The target was a SipL SPOCS domain-containing protein from Clostridia: MLTFMDMAGDPEVFDELVINHNLTIPEEKPVMEKLLGYKIKYKIKKAAVIATPLVENGLPVRKVIIKGDAKITIKYVADVPDQQVHGAHFKAPFSKLIMWPGGPAPETPLCVEVLEEHVQIHMLDSKHLSKVIVIQLNVSVNKKGGDKD

The starting design was a minibinder of 70 residues: GFDAILARAQRVLARMQADPNATKRSIQLAERALEFIPILKELAKGNFTPELQEKILGFFDRRLRALEAQ

Backbone model:
């Protein structure tokens, strides 16, 4: 994840969302005695401008569809005699539709940055964890597209 | 709590919308707070720890304070 990435400037539009379904240790792994830590990486899979028939103040109202995954890795002490340390991996998909009055044409390349606002992951019992992830999706036009070529 | 900060967000948005010098960014920040805080309030009934709730409220307090200072 880009948890520590500074924005070069303000985004054109942004929105916020929660990812909060519980996590369950897979059956093939030992159950947990103690959660040691976690890491979350975010991957944006799709970011596209959508045309709409709406007009506001003489400007087209666009929308942005964003799809991605929060990839969660945990480390825990297993509830077994030798207290081995185990890892488990989870993928939590997310999507958001963001209104963008005066937004660009649908073929316009976009930059999407994920800002992690808040995270809580803790054990509920030996098989389940509570997960609350609050992220901000920051959208801008990718102006370097022409220069990069 | 959530009710107090929601009411504050509404007052900030109303001020921003009436201010011809308010930026699109400032209006958007206030709008997103007004939309998102009720969602967080509902989810807090479930499994938010007191620590997480305080962090979230503090985050929005800082956003609204920054907007009020403009």
């Amino acid at each position: 994840m880009l948890t520590f990435m500074d924005m070069a400037g303000d985004p054109e539009v942004f929105d916020e969302l929660v990812i909060n379904h519980n996590l369950t240790i897979p059956e093939e792994k030992p159950v947990m005695e103690k959660l040691l830590g976690y890491k979350i990486k975010y991957k944006i899979k799709k970011a596209a401008v959508i045309a709409t028939p709406l007009v506001e103040n003489g400007l087209p109202v666009r929308k942005v569809i964003i799809k991605g995954d929060a990839k969660i890795t945990i480390k825990y002490v297993a509830d077994v005699p030798d207290q081995q340390v185990h890892g488990a991996h989870f993928k939590a998909p997310f999507s958001k539709l963001i209104m963008w009055p005066g937004g660009p044409a649908p073929e316009t390349p976009l930059c999407v940055e994920v800002l992690e606002e808040h995270v809580q992951i803790h054990m509920l019992d030996s098989k389940h964890l509570s997960k609350v992830i609050v992220i901000q999706l920051n959208v801008s036009v990718n102006k370097k597209g022409g220069d990069k070529d | 709590g959530f009710d107090a900060i929601l009411a504050r967000a509404q007052r900030v948005l109303a001020r921003m919308q009436a201010d011809p010098n308010a930026t699109k960014r400032s209006i958007q920040l206030a709008e997103r707070a007004l939309e998102f805080i009720p969602i967080l309030k509902e989810l807090a009934k479930g499994n938010f720890t007191p620590e997480l709730q305080e962090k979230i409220l503090g985050f929005f307090d800082r956003r609204l304070r920054a907007l009020e200072a403009q």

The site lay along the target's strands, where nonpolar Phe14, Val18, Val132 and Val134 sat among acidic Asp15, Glu16 and Glu117 and polar His118, Gln120 and His122. The binder faced it with its second and third helices and the loop between them. Each round made one substitution in the template, the best design up to that point. All structures and binding effects described here were predicted by computer, and none was measured at the bench.

The first round made Arg32Leu in helix 2. The arginine had formed a salt bridge with target Asp15, lain against it and Phe14, and hydrogen-bonded to the Phe14 backbone. The modelled interaction became far weaker. No reliable binding arrangement emerged, probably because leucine offered neither charge nor hydrogen bonds to an acidic patch.

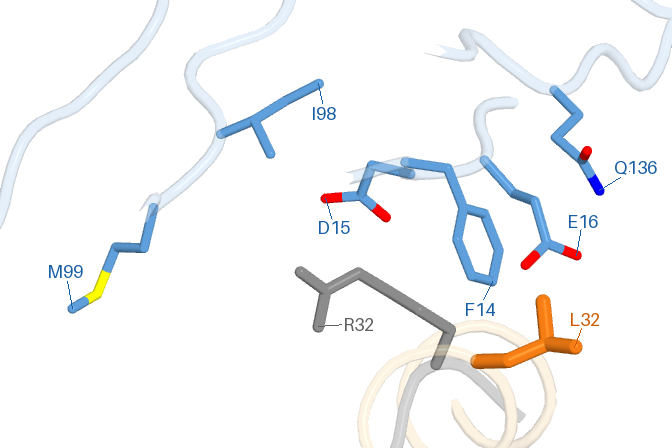
Arg32Leu near target Phe14, Asp15 and Glu16, with the old side chain gray, the new one orange and target residues blue. Throughout, dashed lines are the polar contacts of just the one model drawn; the description keeps to bonds found in a majority of the models.

Leu29Phe, a turn earlier in that helix, changed a side chain resting on target Phe14. The variant scored far below the template and could not be placed with confidence. The larger ring may have crowded its partner.

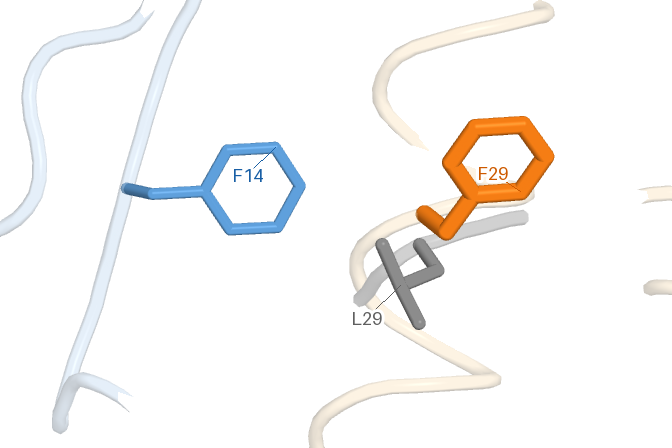
Leu29Phe beside target Phe14.

In helix 3, Leu52Ile altered a residue touching target Gln120 and Val132. It was predicted to boost binding, and the variant became the template. Isoleucine met Gln120 and His122, and the whole binder shifted. Binder Arg25 gained a hydrogen bond to target Gln136, Leu40 reached target Val132, Arg32 moved from target Phe14 to Glu16, and Gln28 left target Val13. The benefit may have come from this resettling as much as from the isoleucine's own contacts.

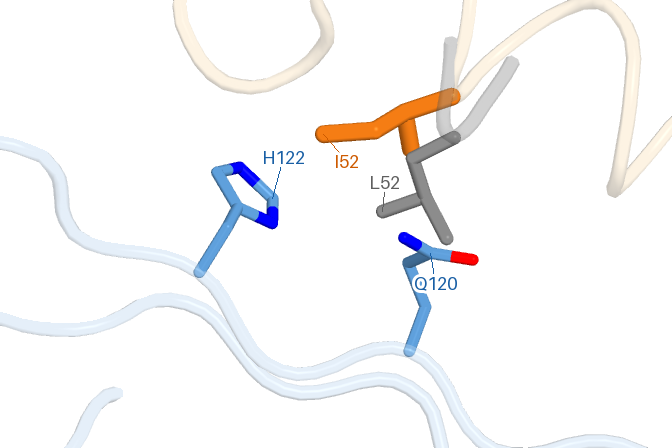
Leu52Ile with target Gln120 and His122.

Asn47Lys followed in the loop, where asparagine lay against target Leu124 and made a backbone hydrogen bond to His122. The variant scored level with the template and was set aside. Lysine kept only the Leu124 contact, while binder Phe48 lost target Val132 and Ile56 lost target His118. The contacts did not explain why these losses cost so little.

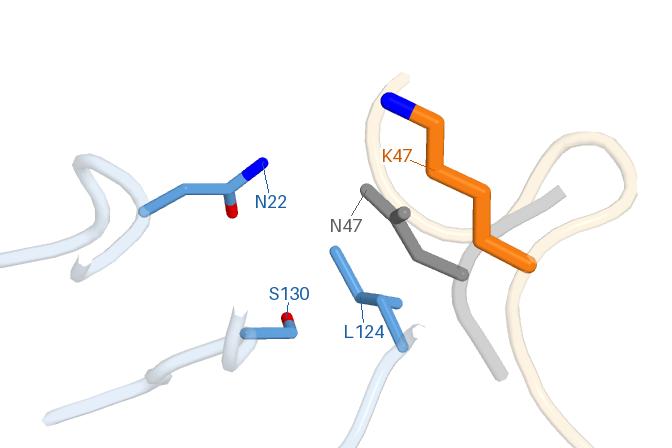
Asn47Lys near target Asn22, Leu124 and Ser130.

Leu40Tyr replaced the helix 2 leucine that touched target Val132. It was predicted to diminish binding sharply, and the model gave no dependable complex. A plausible cause was the cost of burying a hydroxyl group among the target's valines.

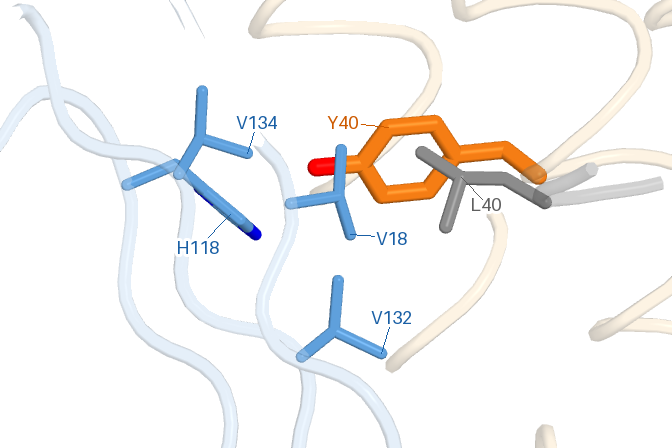
Leu40Tyr amid target Val18, His118, Val132 and Val134.

Arg32Ser revisited the binder arginine, which now paired with target Asp15, touched Glu16 and lay near the like charge of Lys96. The modelled interaction got weaker. Serine touched and hydrogen-bonded to Glu16, but the salt bridge was gone, as was the contact between binder Ile56 and target His118. A small polar group seemed only a partial replacement for the charge.

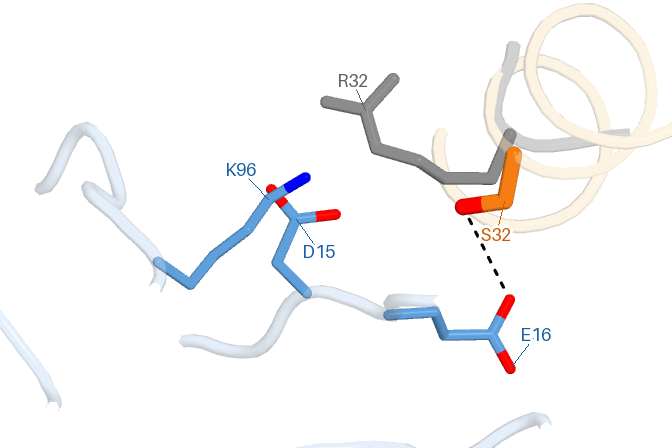
Arg32Ser with target Asp15, Glu16 and Lys96.

Phe59Ala changed the helix 3 residue lying across target Glu117, His118 and Val134. This design scored far below the template. Its position on the target was uncertain, presumably because a methyl group could not fill the ring's space.

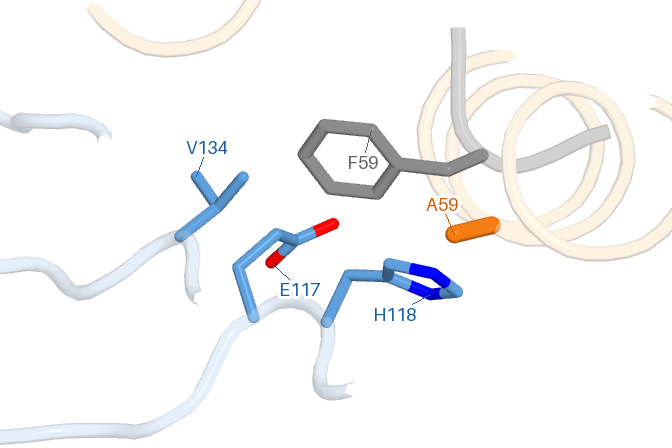
Phe59Ala facing target Glu117, His118 and Val134.

Leu29Val returned to the binder leucine on target Phe14. Predicted binding was greatly diminished, with no trustworthy placement. Since both a larger and a smaller nonpolar residue had fared badly, the position appeared to depend on leucine's length and shape.

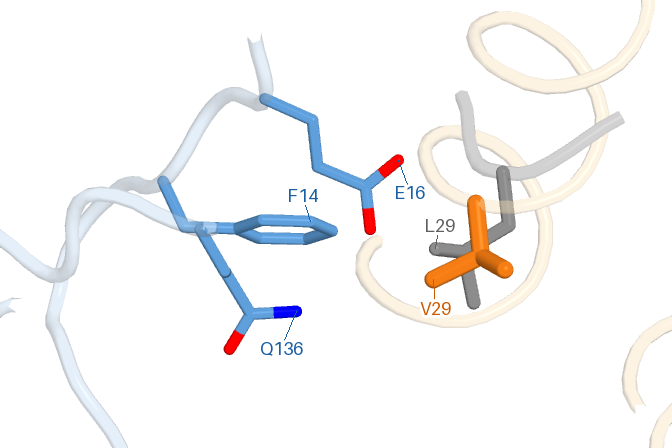
Leu29Val near target Phe14, Glu16 and Gln136.

Phe59Asn put an amide where the ring met target Glu117, His118 and Val134. The modelled interaction grew much weaker, and no convincing complex formed. Although two of those neighbors were polar, a short polar side chain apparently could not replace broad packing.

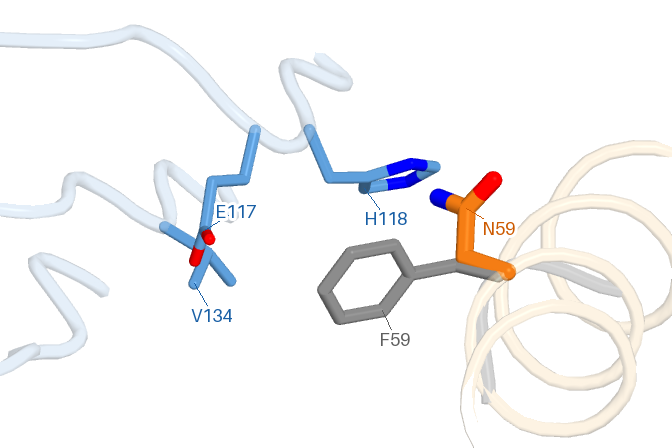
Phe59Asn beside target Glu117, His118 and Val134.

Phe59Pro exchanged the same ring, with the same partners, for proline. The variant scored far below the template and had no well-defined placement. Besides giving up the packing, proline may have distorted helix 3, since it lacks a backbone amide hydrogen.

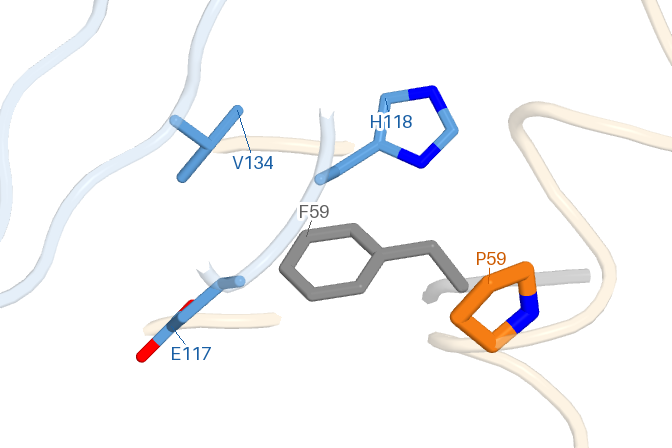
Phe59Pro with target Glu117, His118 and Val134.

Ile56His altered a helix 3 residue in contact with target His118 and Val132. The modelled interaction got stronger, and the substitution joined Ile52 in the template. Histidine kept both partners, reached target Gln120 and hydrogen-bonded to His118, although binder Phe48 lost target Val132. A ring able both to pack and to hydrogen-bond probably suited this border between polar and nonpolar surface.

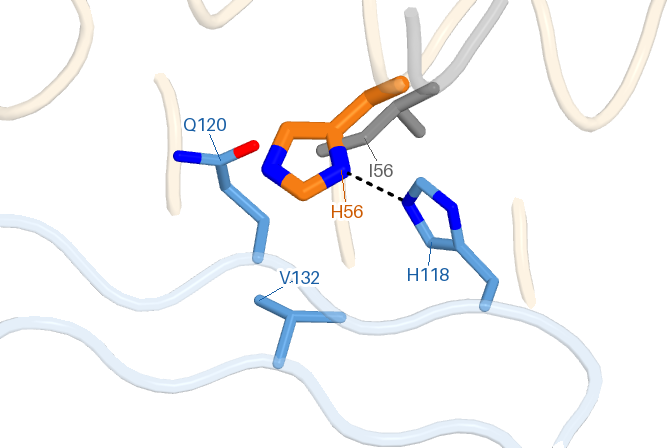
Ile56His among target His118, Gln120 and Val132.

Asn47Val changed the loop asparagine, which in this template had no consistent target partner. Predicted binding was essentially unchanged, and the template was kept. Valine touched target Leu124, as lysine had, suggesting that this contact was worth little.

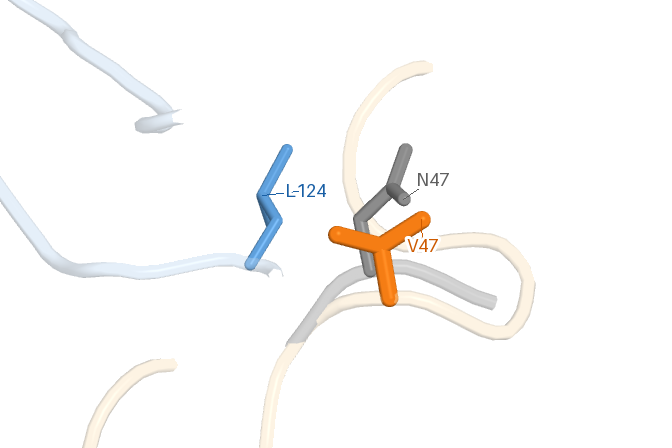
Asn47Val beside target Leu124.

Arg63Lys swapped the helix 3 arginine that formed salt bridges with target Glu16 and Glu117. Despite preserving the charge, it was predicted to diminish binding severely, and the binder could not be reliably positioned. Arginine's longer reach and broad guanidinium group may have been needed to engage both carboxylates at once.

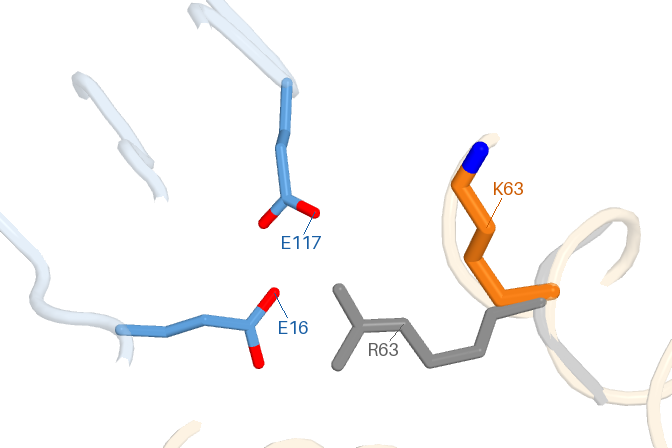
Arg63Lys with target Glu16 and Glu117.

In the loop, Phe48Leu replaced a ring resting on target His122. The variant scored about the same as the template and was not carried forward. Leucine found no steady partner, and binder Arg32 was no longer close to target Lys96. Either the ring contributed little, or reduced repulsion offset its loss.

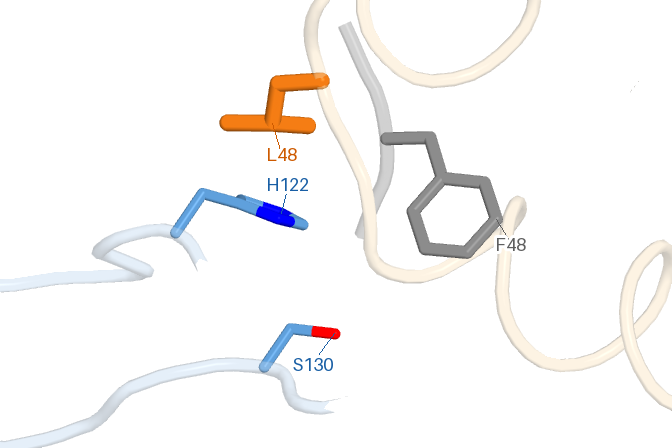
Phe48Leu near target His122 and Ser130.

Phe59Met set a flexible nonpolar chain in place of the ring on target Glu117, His118 and Val134. The modelled interaction became weaker. Methionine retained only His118. Its bulk probably allowed it to fill part of the space, but it lacked the ring's flat breadth.

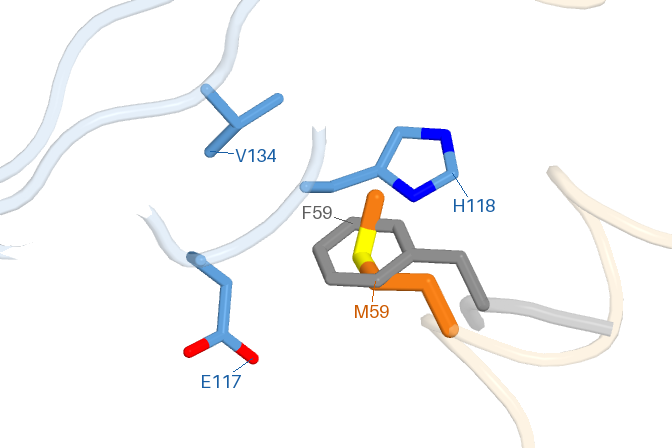
Phe59Met facing target Glu117, His118 and Val134.

Leu40Phe changed the helix 2 leucine whose partner was target Val132. The design scored above the template and replaced it. The ring kept Val132 and extended to target Val18, His118 and Val134, likely filling space that leucine had left open. The contrast with tyrosine pointed to the hydroxyl as the earlier problem, although the two were tried on different templates.

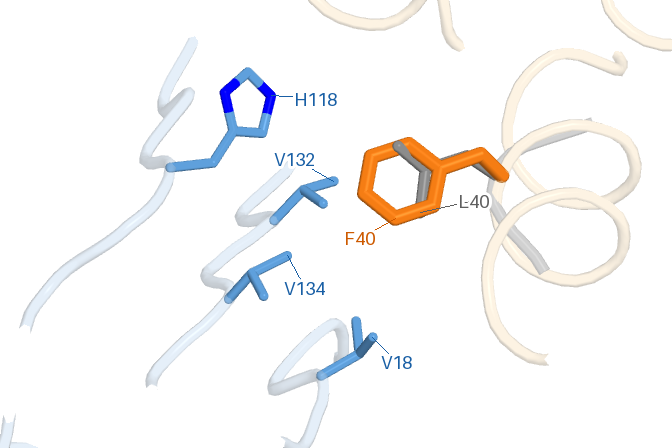
Leu40Phe amid target Val18, His118, Val132 and Val134.

The best design combined Leu40Phe, Leu52Ile and Ile56His, had a confidently predicted interface, and scored far above the start: GFDAILARAQRVLARMQADPNATKRSIQLAERALEFIPIFKELAKGNFTPEIQEKHLGFFDRRLRALEAQ

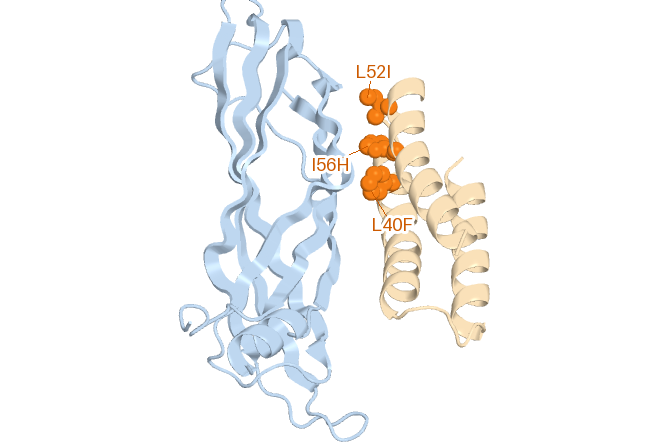
The final complex, with the target pale blue, the binder pale orange and side chains that differ from the start as orange spheres.

Against this target, the predictions favored a nonpolar center flanked by well-matched polar groups. Binder Phe40 covered the target's valines alongside Phe36, which was never varied, and Phe59 spanned target Glu117, His118 and Val134 better than any replacement tried. At the polar border, the models preferred binder His56, hydrogen-bonded to target His118, and Ile52, against target Gln120 and His122. Binder Leu29 suited target Phe14, while the acidic residues were best met by arginines, with Arg32 on target Asp15 and Arg63 bridging target Glu16 and Glu117.

Loop positions 47 and 48 of the binder tolerated the substitutions tried but gained nothing. The predictions argued against tyrosine at 40, a larger or smaller residue at 29, loss of the ring at 59, loss of the charge at 32, and even so similar a residue as lysine at 63.